Scientist: The target is a bacterial globin, with this sequence: MTLPKAQYGQGDATYQAAGKFEGILKLVVAFYGYMDTLPEAQHIRAMHPKDLELSIDKLACFLSGWMGGPRLYREKYGVIAIPSAHSHLNIGSAERDAWLMCMEKALADQDYSTDLQGYLLKQLAVPAERCRNLD

The starting minibinder is: MKLTEEEKQELRERLLRSIEYVMELFDLAVLEVKYFYNKGGSSRNEENIKELIEQYGEQMKGQFIYQKMIIKVLRAN

Predicted complex (target, then binder):
């Protein structure tokens, strides 16, 4: 392909840098592994079903589209408005921060550059804050 | 650089998918603005609306940059 090199956030460049769906799935599996084990994450873990298989697939499919890749969440699960989907949950600063901590640790486990890790964490902090509905 | 017809078709499909993604981003922004608007006019809800518009706007800008790159390559071939 003769396209000029795209930056993160352009087209599917982020999706490619994350290792496509396989790489994103590895990231999400690690993320939920931290949610299962970190004391700081016990409240957000309790908001999820005991079996995380569906949660893993949903987040991986969502991140695929979020990163500019195939919009798998829309295809498999339909349209999602992230703040509305979390409106029935009690999400304060501690829950937002625990979510981001799990993601930060999961990103560090991957074969990702420091630039990609920082980009993704910064970008995901925005929807994470939009889900916060408590002080 | 000369592209095969298959490569040109792939670029056209990527261009269309990028345009369709921008349309989806507009739809999502409308849904989220309505959500926060219906929660009332608190300063926190207004800040959430500002931030979601900025975030979706940056995503759209990234797609527009990509579309321009594709068009430039197609025009050269």
């Amino acid at each position: 392909m003769t396209l000029p090199k795209a930056q993160y956030g352009q087209g599917d460049a982020t999706y490619q840098a994350a290792g496509k769906f396989e790489g994103i799935l590895k990231l999400v599996v690690a993320f939920y592994g931290y949610m299962d084990t970190l004391p700081e994450a016990q409240h957000i873990r309790a908001m999820h079903p005991k079996d995380l298989e569906l949660s893993i697939d949903k987040l991986a499919c969502f991140l695929s589209g979020w990163m500019g890749g195939p919009r798998l969440y829309r295809e498999k699960y339909g349209v999602i408005a992230i703040p509305s989907a979390h409106s029935h949950l009690n999400i304060g600063s501690a829950e937002r921060d625990a979510w981001l901590m799990c993601m930060e640790k999961a990103l560090a486990d991957q074969d990702y550059s420091t630039d990609l890790q920082g980009y993704l964490l910064k970008q995901l902090a925005v929807p994470a804050e939009r889900c916060r509905n408590l002080d | 650089m000369k592209l095969t017809e298959e490569e040109k078709q792939e670029l056209r499909e990527r261009l269309l998918r990028s345009i369709e993604y921008v349309m989806e981003l507009f739809d999502l922004a409308v849904l989220e603005v309505k959500y926060f608007y219906n929660k009332g006019g608190s300063s926190r809800n207004e800040e959430n609306i500002k931030e979601l518009i900025e975030q979706y706007g940056e995503q759209m800008k990234g797609q527009f940059i990509y579309q321009k790159m594709i068009i430039k390559v197609l025009r050269a071939n």

Colleague: All structures and outcomes here come from computation, and none from measurement.

Scientist: Is Tyr35Thr + Leu52Asp in the binder neutral as far as binding goes?

Colleague: No, it's predicted to be detrimental, so the start remains the running best. Tyr35, in the binder's first helix, rests on the target's Pro83, Ser84 and Ser87, while Leu52, in the second, lies against the target's Arg130. The variant can't be placed reliably. Lost packing is a plausible cause, but either change could be responsible.

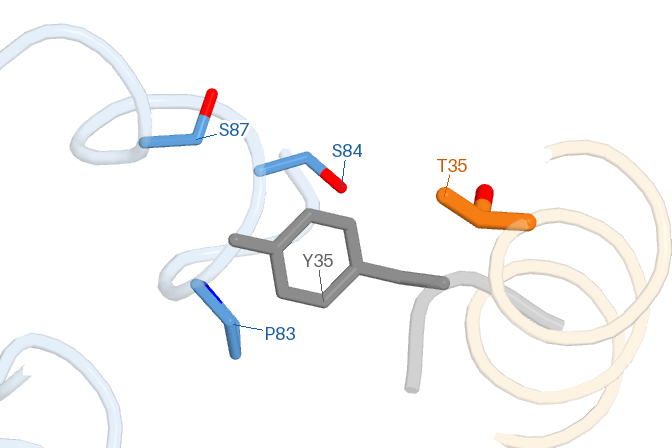
Tyr35Thr beside target Pro83, Ser84 and Ser87, with the old side chain gray, the new one orange and target residues blue. Only one of the repeated predictions is pictured each time, with dashes for its possible hydrogen bonds; the text counts only contacts that most of the models share.

Scientist: Tell me whether Glu10Val + Tyr35Ile binds better or worse than the running best.

Colleague: Worse, by prediction, and its position on the target is uncertain. The binder's Glu10, in the first helix, has no stable contact to lose. That points toward position 35, where isoleucine may not replace a broad aromatic ring, though the pairing prevents a firm conclusion.

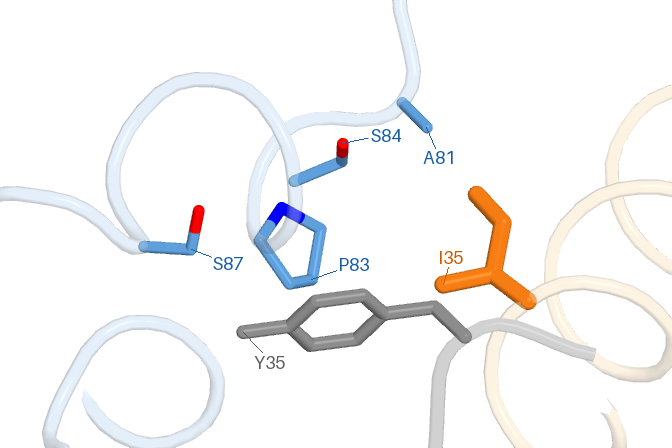
Tyr35Ile with target Ala81, Pro83, Ser84 and Ser87.

Scientist: Would Tyr66Thr + Ile70Gly be a step backward?

Colleague: Yes, predicted binding worsens sharply. On the binder's second helix, Tyr66 lies against the target's Leu3, Gln10 and Gly11, and Ile70 grazes that same leucine. No dependable complex emerges for the variant. Both changes remove bulk, and glycine may also loosen the helix.

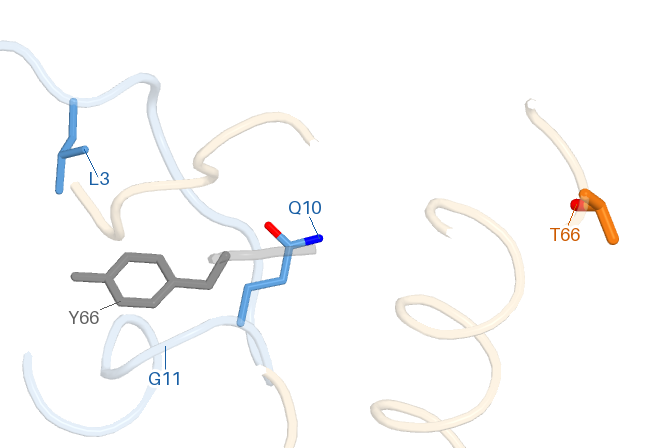
Tyr66Thr, overlaid on the earlier design's pose, with target Leu3, Gln10 and Gly11.

Scientist: After Glu32Leu + Leu52Met, does binding go down?

Colleague: Yes, it's predicted to go down. Glu32, in the binder's first helix, sits against the target's Pro83 and forms a salt bridge with its Arg130, which the binder's Leu52 also touches. Leucine at 32 cannot keep that charge pair. This may be the cost, but the variant's placement is unclear and methionine could contribute.

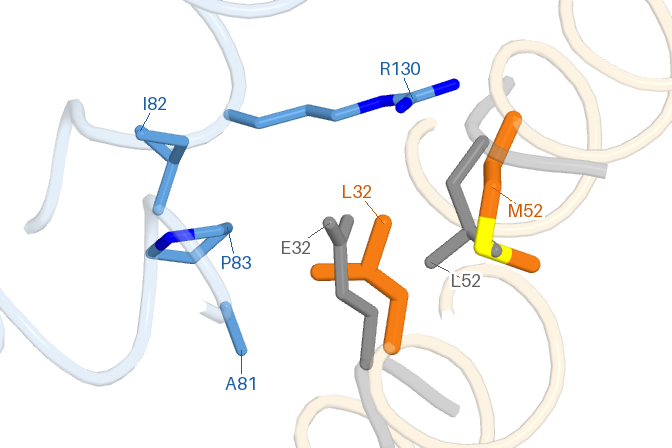
Glu32Leu + Leu52Met with target Ala81, Ile82, Pro83 and Arg130.

Scientist: If we introduce Glu51His + Gln59Asn, should we expect improvement?

Colleague: No, expect no meaningful change, so the start stays. Both second-helix positions make only glancing contact. At 51, histidine still brushes the target's Val126 but leaves its Glu129, and at 59 the contact shifts from the target's Trp66 to Gly9. The binder's Asn48 gains packing on target Arg130, perhaps offsetting hydrogen bonds lost by the binder's Tyr21, Arg44 and Gln55.

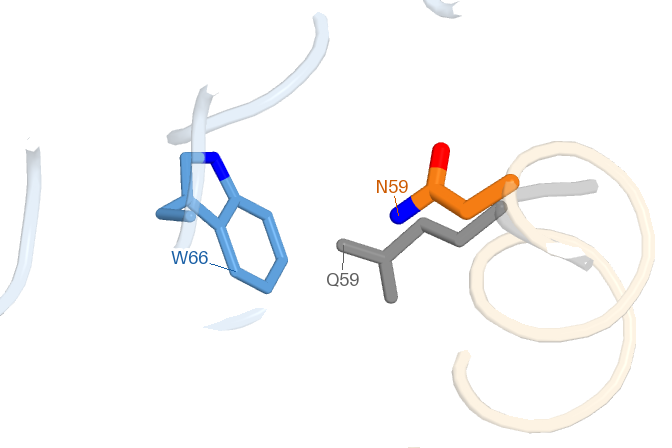
Gln59Asn with target Trp66.

Scientist: I need a binder at least as good as the running best. Does Met1Glu + Arg17Pro clear that bar?

Colleague: No, it's predicted to fall far short, with no trustworthy bound arrangement. The binder's Met1, in the opening loop, only skims the target's Thr2, and its Arg17 only skims the target's Arg71. With so little contact at stake, a likely explanation is that proline, which lacks a backbone amide hydrogen, disrupts the first helix.

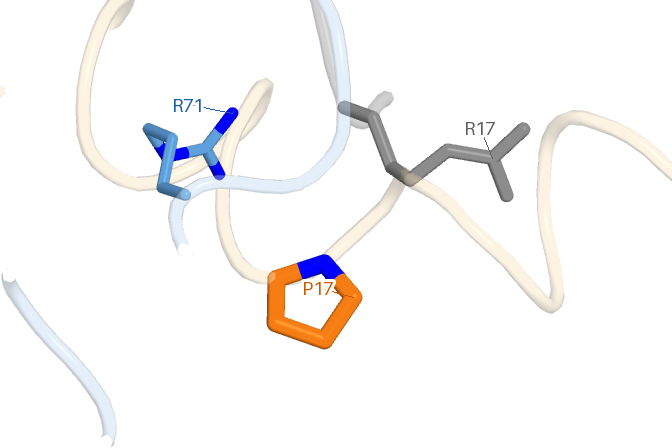
Arg17Pro, overlaid on the earlier design's pose, with target Arg71.

Scientist: Is Leu52Ala + Gln59Met a neutral change?

Colleague: No, it's predicted to be highly beneficial, and this design becomes the running best. The binder's Met59 settles against the target's Trp66, which glutamine hardly reaches. Its Ala52 keeps contact with target Arg130, and its Asn48 joins in. A flexible, nonpolar methionine suits an aromatic ring, and alanine may leave the arginine more room, but neither can take the credit alone.

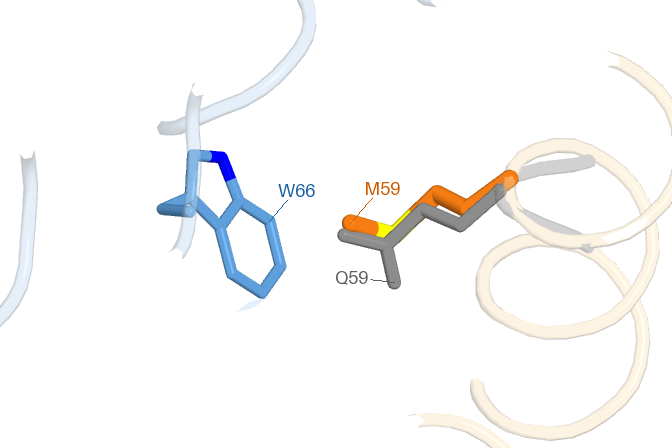
Gln59Met with target Trp66.

Scientist: Does Met59Leu + Tyr66Asn leave binding better or worse than the running best?

Colleague: Much worse, in the prediction. Leucine at 59 only brushes the target's Trp66 and Gly9. The binder's Tyr66 covers the target's Ala6, Gln10 and Gly11 in the running best, whereas asparagine reaches just the glycine. Thinner packing at both sites probably accounts for the drop.

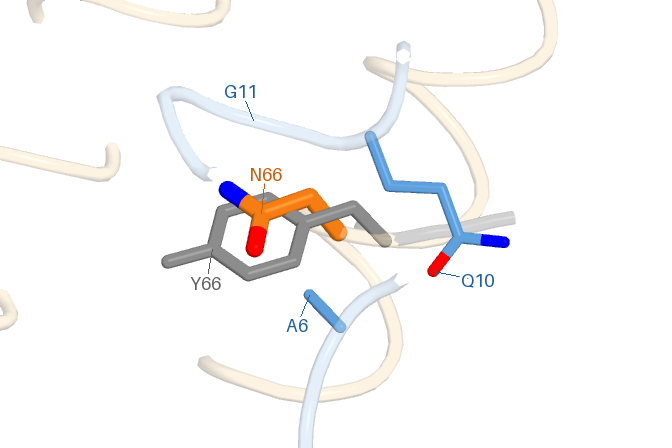
Tyr66Asn with target Ala6, Gln10 and Gly11.

Scientist: Would Glu32Leu alone be a step backward?

Colleague: Yes, modelled binding worsens greatly. Leucine lies against the target's Pro83 and Arg130, and the binder's Tyr35 even gains a hydrogen bond to that proline's backbone, but the salt bridge to the arginine is gone. Because this change is isolated, it strongly suggests that nonpolar contact cannot replace the negative charge here.

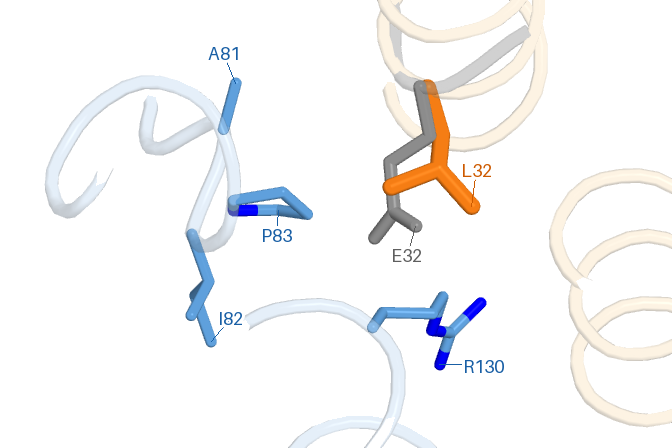
Glu32Leu with target Ala81, Ile82, Pro83 and Arg130.

Scientist: Does binding drop after Gln9Lys?

Colleague: No, it's predicted to stay level, and the running best is unchanged. Neither side chain at this first-helix position makes lasting contact with the target, so the added charge presumably has little to act on.

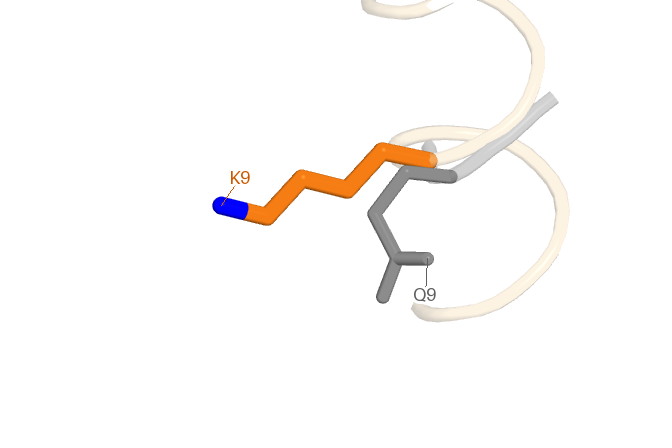
Gln9Lys, with no target residue close enough to draw.

Scientist: If we introduce Arg17Asp, should we expect the binder to improve?

Colleague: Yes, improvement is expected, and the change is carried forward. Arginine at 17 merely grazes the target's Arg71, another positive residue. Aspartate forms a salt bridge with it, along with a hydrogen bond involving the backbone. Elsewhere, the binder's Val73 comes to rest on the target's Leu3. Reversing the charge appears to turn a poor neighbor into a partner.

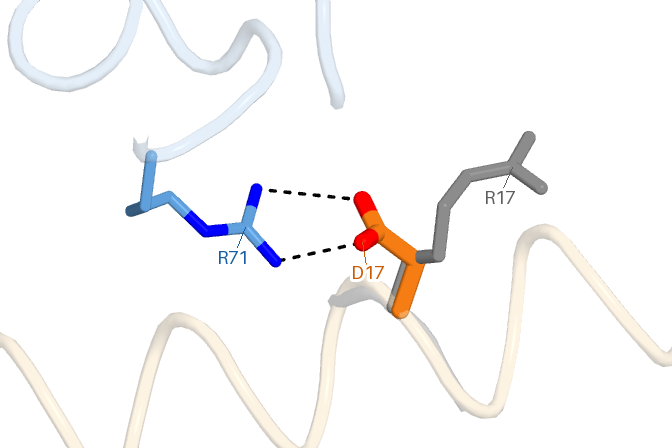
Arg17Asp with target Arg71.

Scientist: Is Leu28Asp + Glu51Ser at least as good as that design?

Colleague: Yes, it's predicted to surpass it and becomes the running best. On the binder's first helix, Leu28 hardly meets the target's Val79 and Ile80, while aspartate forms a salt bridge with target Arg74. At 51, serine replaces faint contacts with packing and a hydrogen bond to target Arg130. Together these seem to outweigh the loss of binder Glu24's packing on target Arg71 and binder Gln63's hydrogen bond to target Gly9.

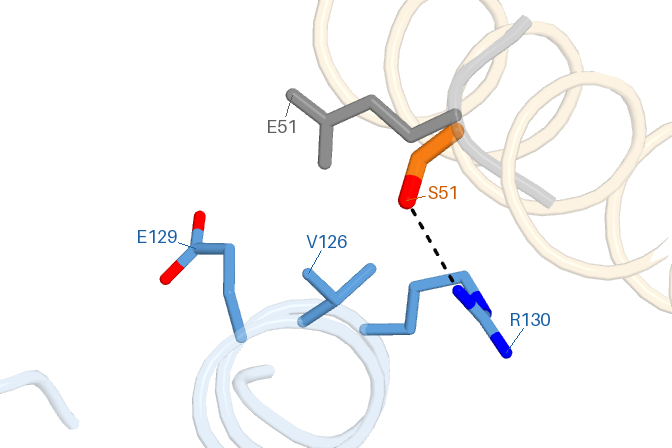
Glu51Ser with target Val126, Glu129 and Arg130.

Scientist: Is Tyr21Leu + Ala52Val neutral for binding?

Colleague: No, it's computed to be detrimental. Tyr21, in the binder's first helix, hydrogen bonds to the backbone of the target's Gly65 and Trp66. Leucine keeps the packing on target Gly68 and Arg71 but has no hydroxyl for those bonds, and the binder's Asp17 also loses its links to that arginine. Valine still touches target Arg130, so the lost polar contacts seem the likelier cause.

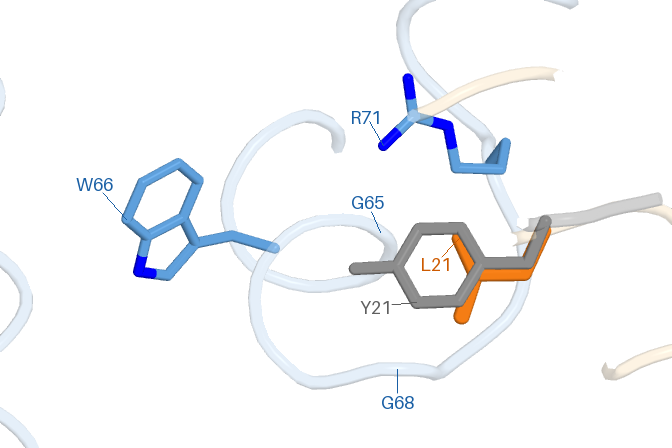
Tyr21Leu with target Gly65, Trp66, Gly68 and Arg71.

Scientist: Tell me whether Leu31Ile makes binding better or worse.

Colleague: Neither; predicted binding looks about equal, so leucine stays. From the first helix it lightly touches the target's Val79 and Ala81, while isoleucine sits more firmly on the alanine. The swap between similar nonpolar side chains seems too small to matter.

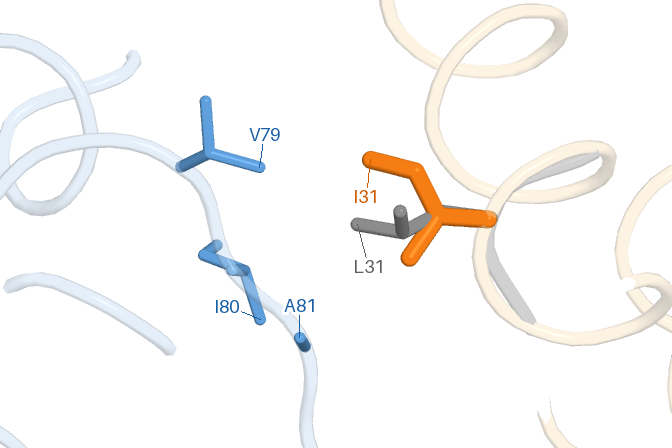
Leu31Ile with target Val79, Ile80 and Ala81.

Scientist: Would Leu11Tyr set the binder back?

Colleague: No, the prediction is more like standing still, and the change isn't kept. Leucine, in the first helix, lies against Met1 and Leu3 in the target's opening loop. Tyrosine keeps only the latter contact, so its extra bulk appears tolerated without being useful.

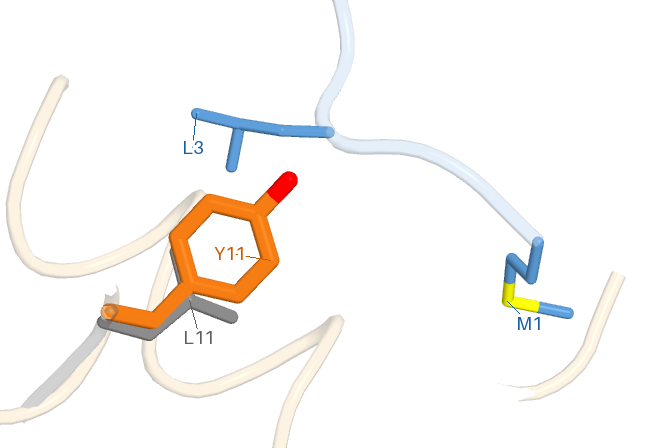
Leu11Tyr with target Met1 and Leu3.

Scientist: With Glu10Phe + Glu24Arg, does binding go down?

Colleague: Yes, predicted binding goes down. Glu24, in the binder's first helix, forms salt bridges with the target's Arg71 and Arg74. Arginine still touches both but puts like charge near the latter, which probably repels it. Phenylalanine at 10 gives up glutamate's contact with target Met1. Other losses include binder Leu11's packing on target Leu3 and binder Arg14's salt bridge to target Asp12, so both changes may contribute.

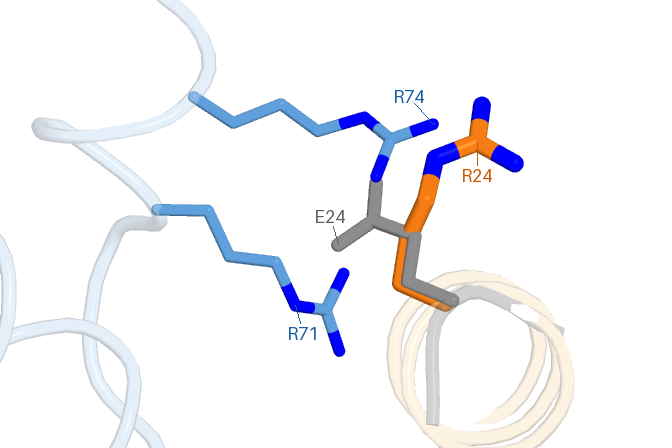
Glu24Arg with target Arg71 and Arg74.

Scientist: Should we expect Met59Lys + Arg75Glu to improve the binder?

Colleague: No, expect no real difference, and the running best stands. Lysine still lies against the target's Trp66 and adds a hydrogen bond to its backbone. Its long carbon chain may stand in for methionine. Position 75, near the end of the binder's second helix, has no persistent target contact with either charge.

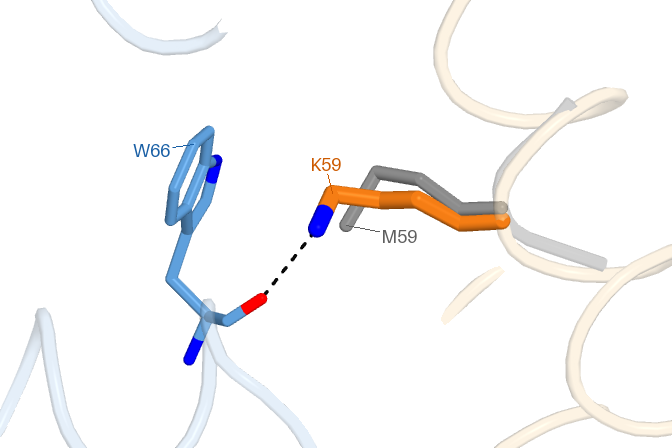
Met59Lys with target Trp66.

Scientist: I need to at least match the running best. Does Phe36Asp manage that?

Colleague: No, it's predicted to fall short. Phe36, in the binder's first helix, rests on the target's Pro83 and Arg130, and aspartate holds on to neither. The binder's Tyr35 also loses target Ser87. New contacts from the binder's Glu32 and Asn48 to the arginine apparently don't compensate. Even beside a positive residue, this position seems to need the ring's packing more than an acid.

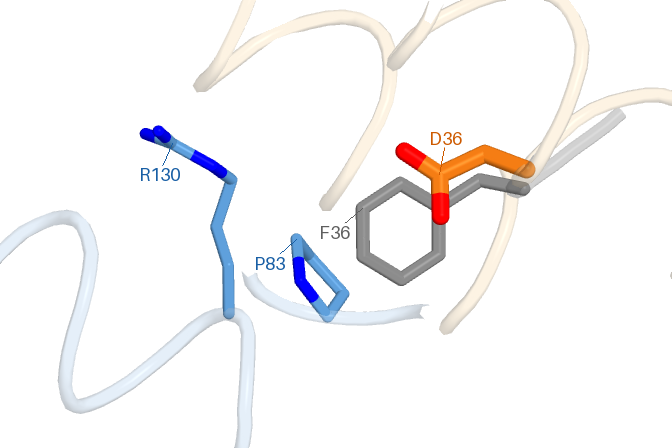
Phe36Asp with target Pro83 and Arg130.

Scientist: Is Asp28Glu + Gly62Asn a neutral change?

Colleague: Yes, neutral by prediction, so it isn't adopted. Glutamate at 28 loses the salt bridge to target Arg74 and just brushes target Ile80. The binder's Glu24 also loses its bridge to that arginine, but its Asp27 forms one. On the binder's second helix, Asn62 presses on target Gly9 and Gln10, which glycine only skims. Binder Gln63 gains a hydrogen bond to the former, while binder Ile65 leaves the latter. These trades seem to cancel.

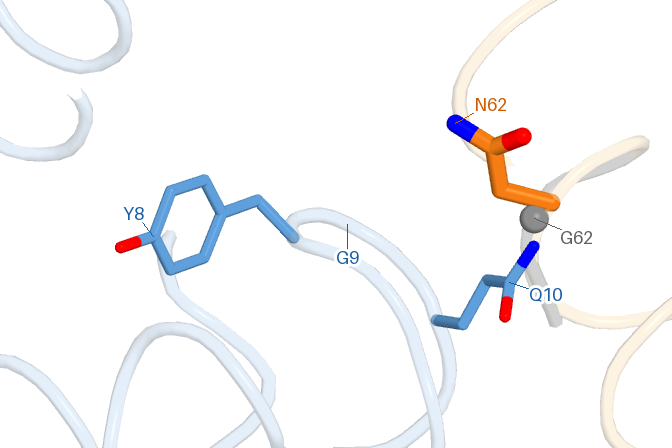
Gly62Asn with target Tyr8, Gly9 and Gln10.

Scientist: Which design is best overall?

Colleague: The one carrying Arg17Asp + Leu28Asp + Glu51Ser + Leu52Ala + Gln59Met. It's predicted to bind far better than the start, and its interface is modelled with confidence. Its sequence is: MKLTEEEKQELRERLLDSIEYVMELFDDAVLEVKYFYNKGGSSRNEENIKSAIEQYGEMMKGQFIYQKMIIKVLRAN

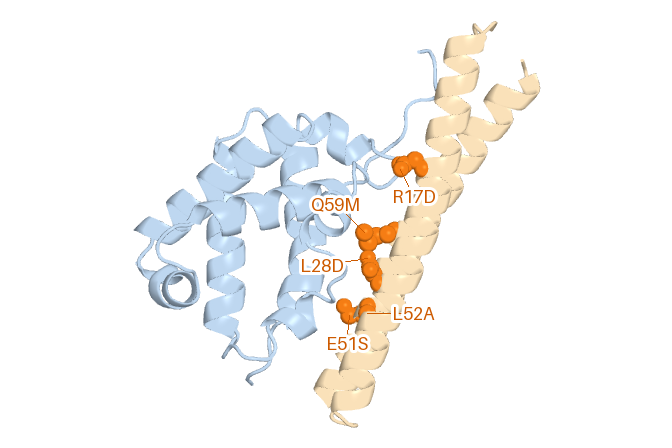
The whole final complex, with the target pale blue, the binder pale orange and side chains that differ from the start as orange spheres.

Scientist: What does this target want from a binder?

Colleague: The predictions favor a first helix that offers acids to the target's arginines: binder positions 17 and 24 for Arg71, 24 and 28 for Arg74, and 32 for Arg130. Single changes support 17 and 32 most directly, while the bridge from 28 appears replaceable by a neighbor's.

They also favor aromatic rings at binder positions 35 and 36 around the target's Pro83, and tyrosines at 21, for hydrogen bonds to the target's backbone, and at 66, to cover its opening loop. On the second helix, small side chains at 51 and 52 suit target Arg130, and a long, flexible one at 59 suits target Trp66. Apart from 36, these preferences rest on paired changes and are less certain.

The predictions argue against removing the acid at 32, placing positive charge at 17 or 24, trading those rings for smaller side chains, and probably introducing proline or glycine into the helices.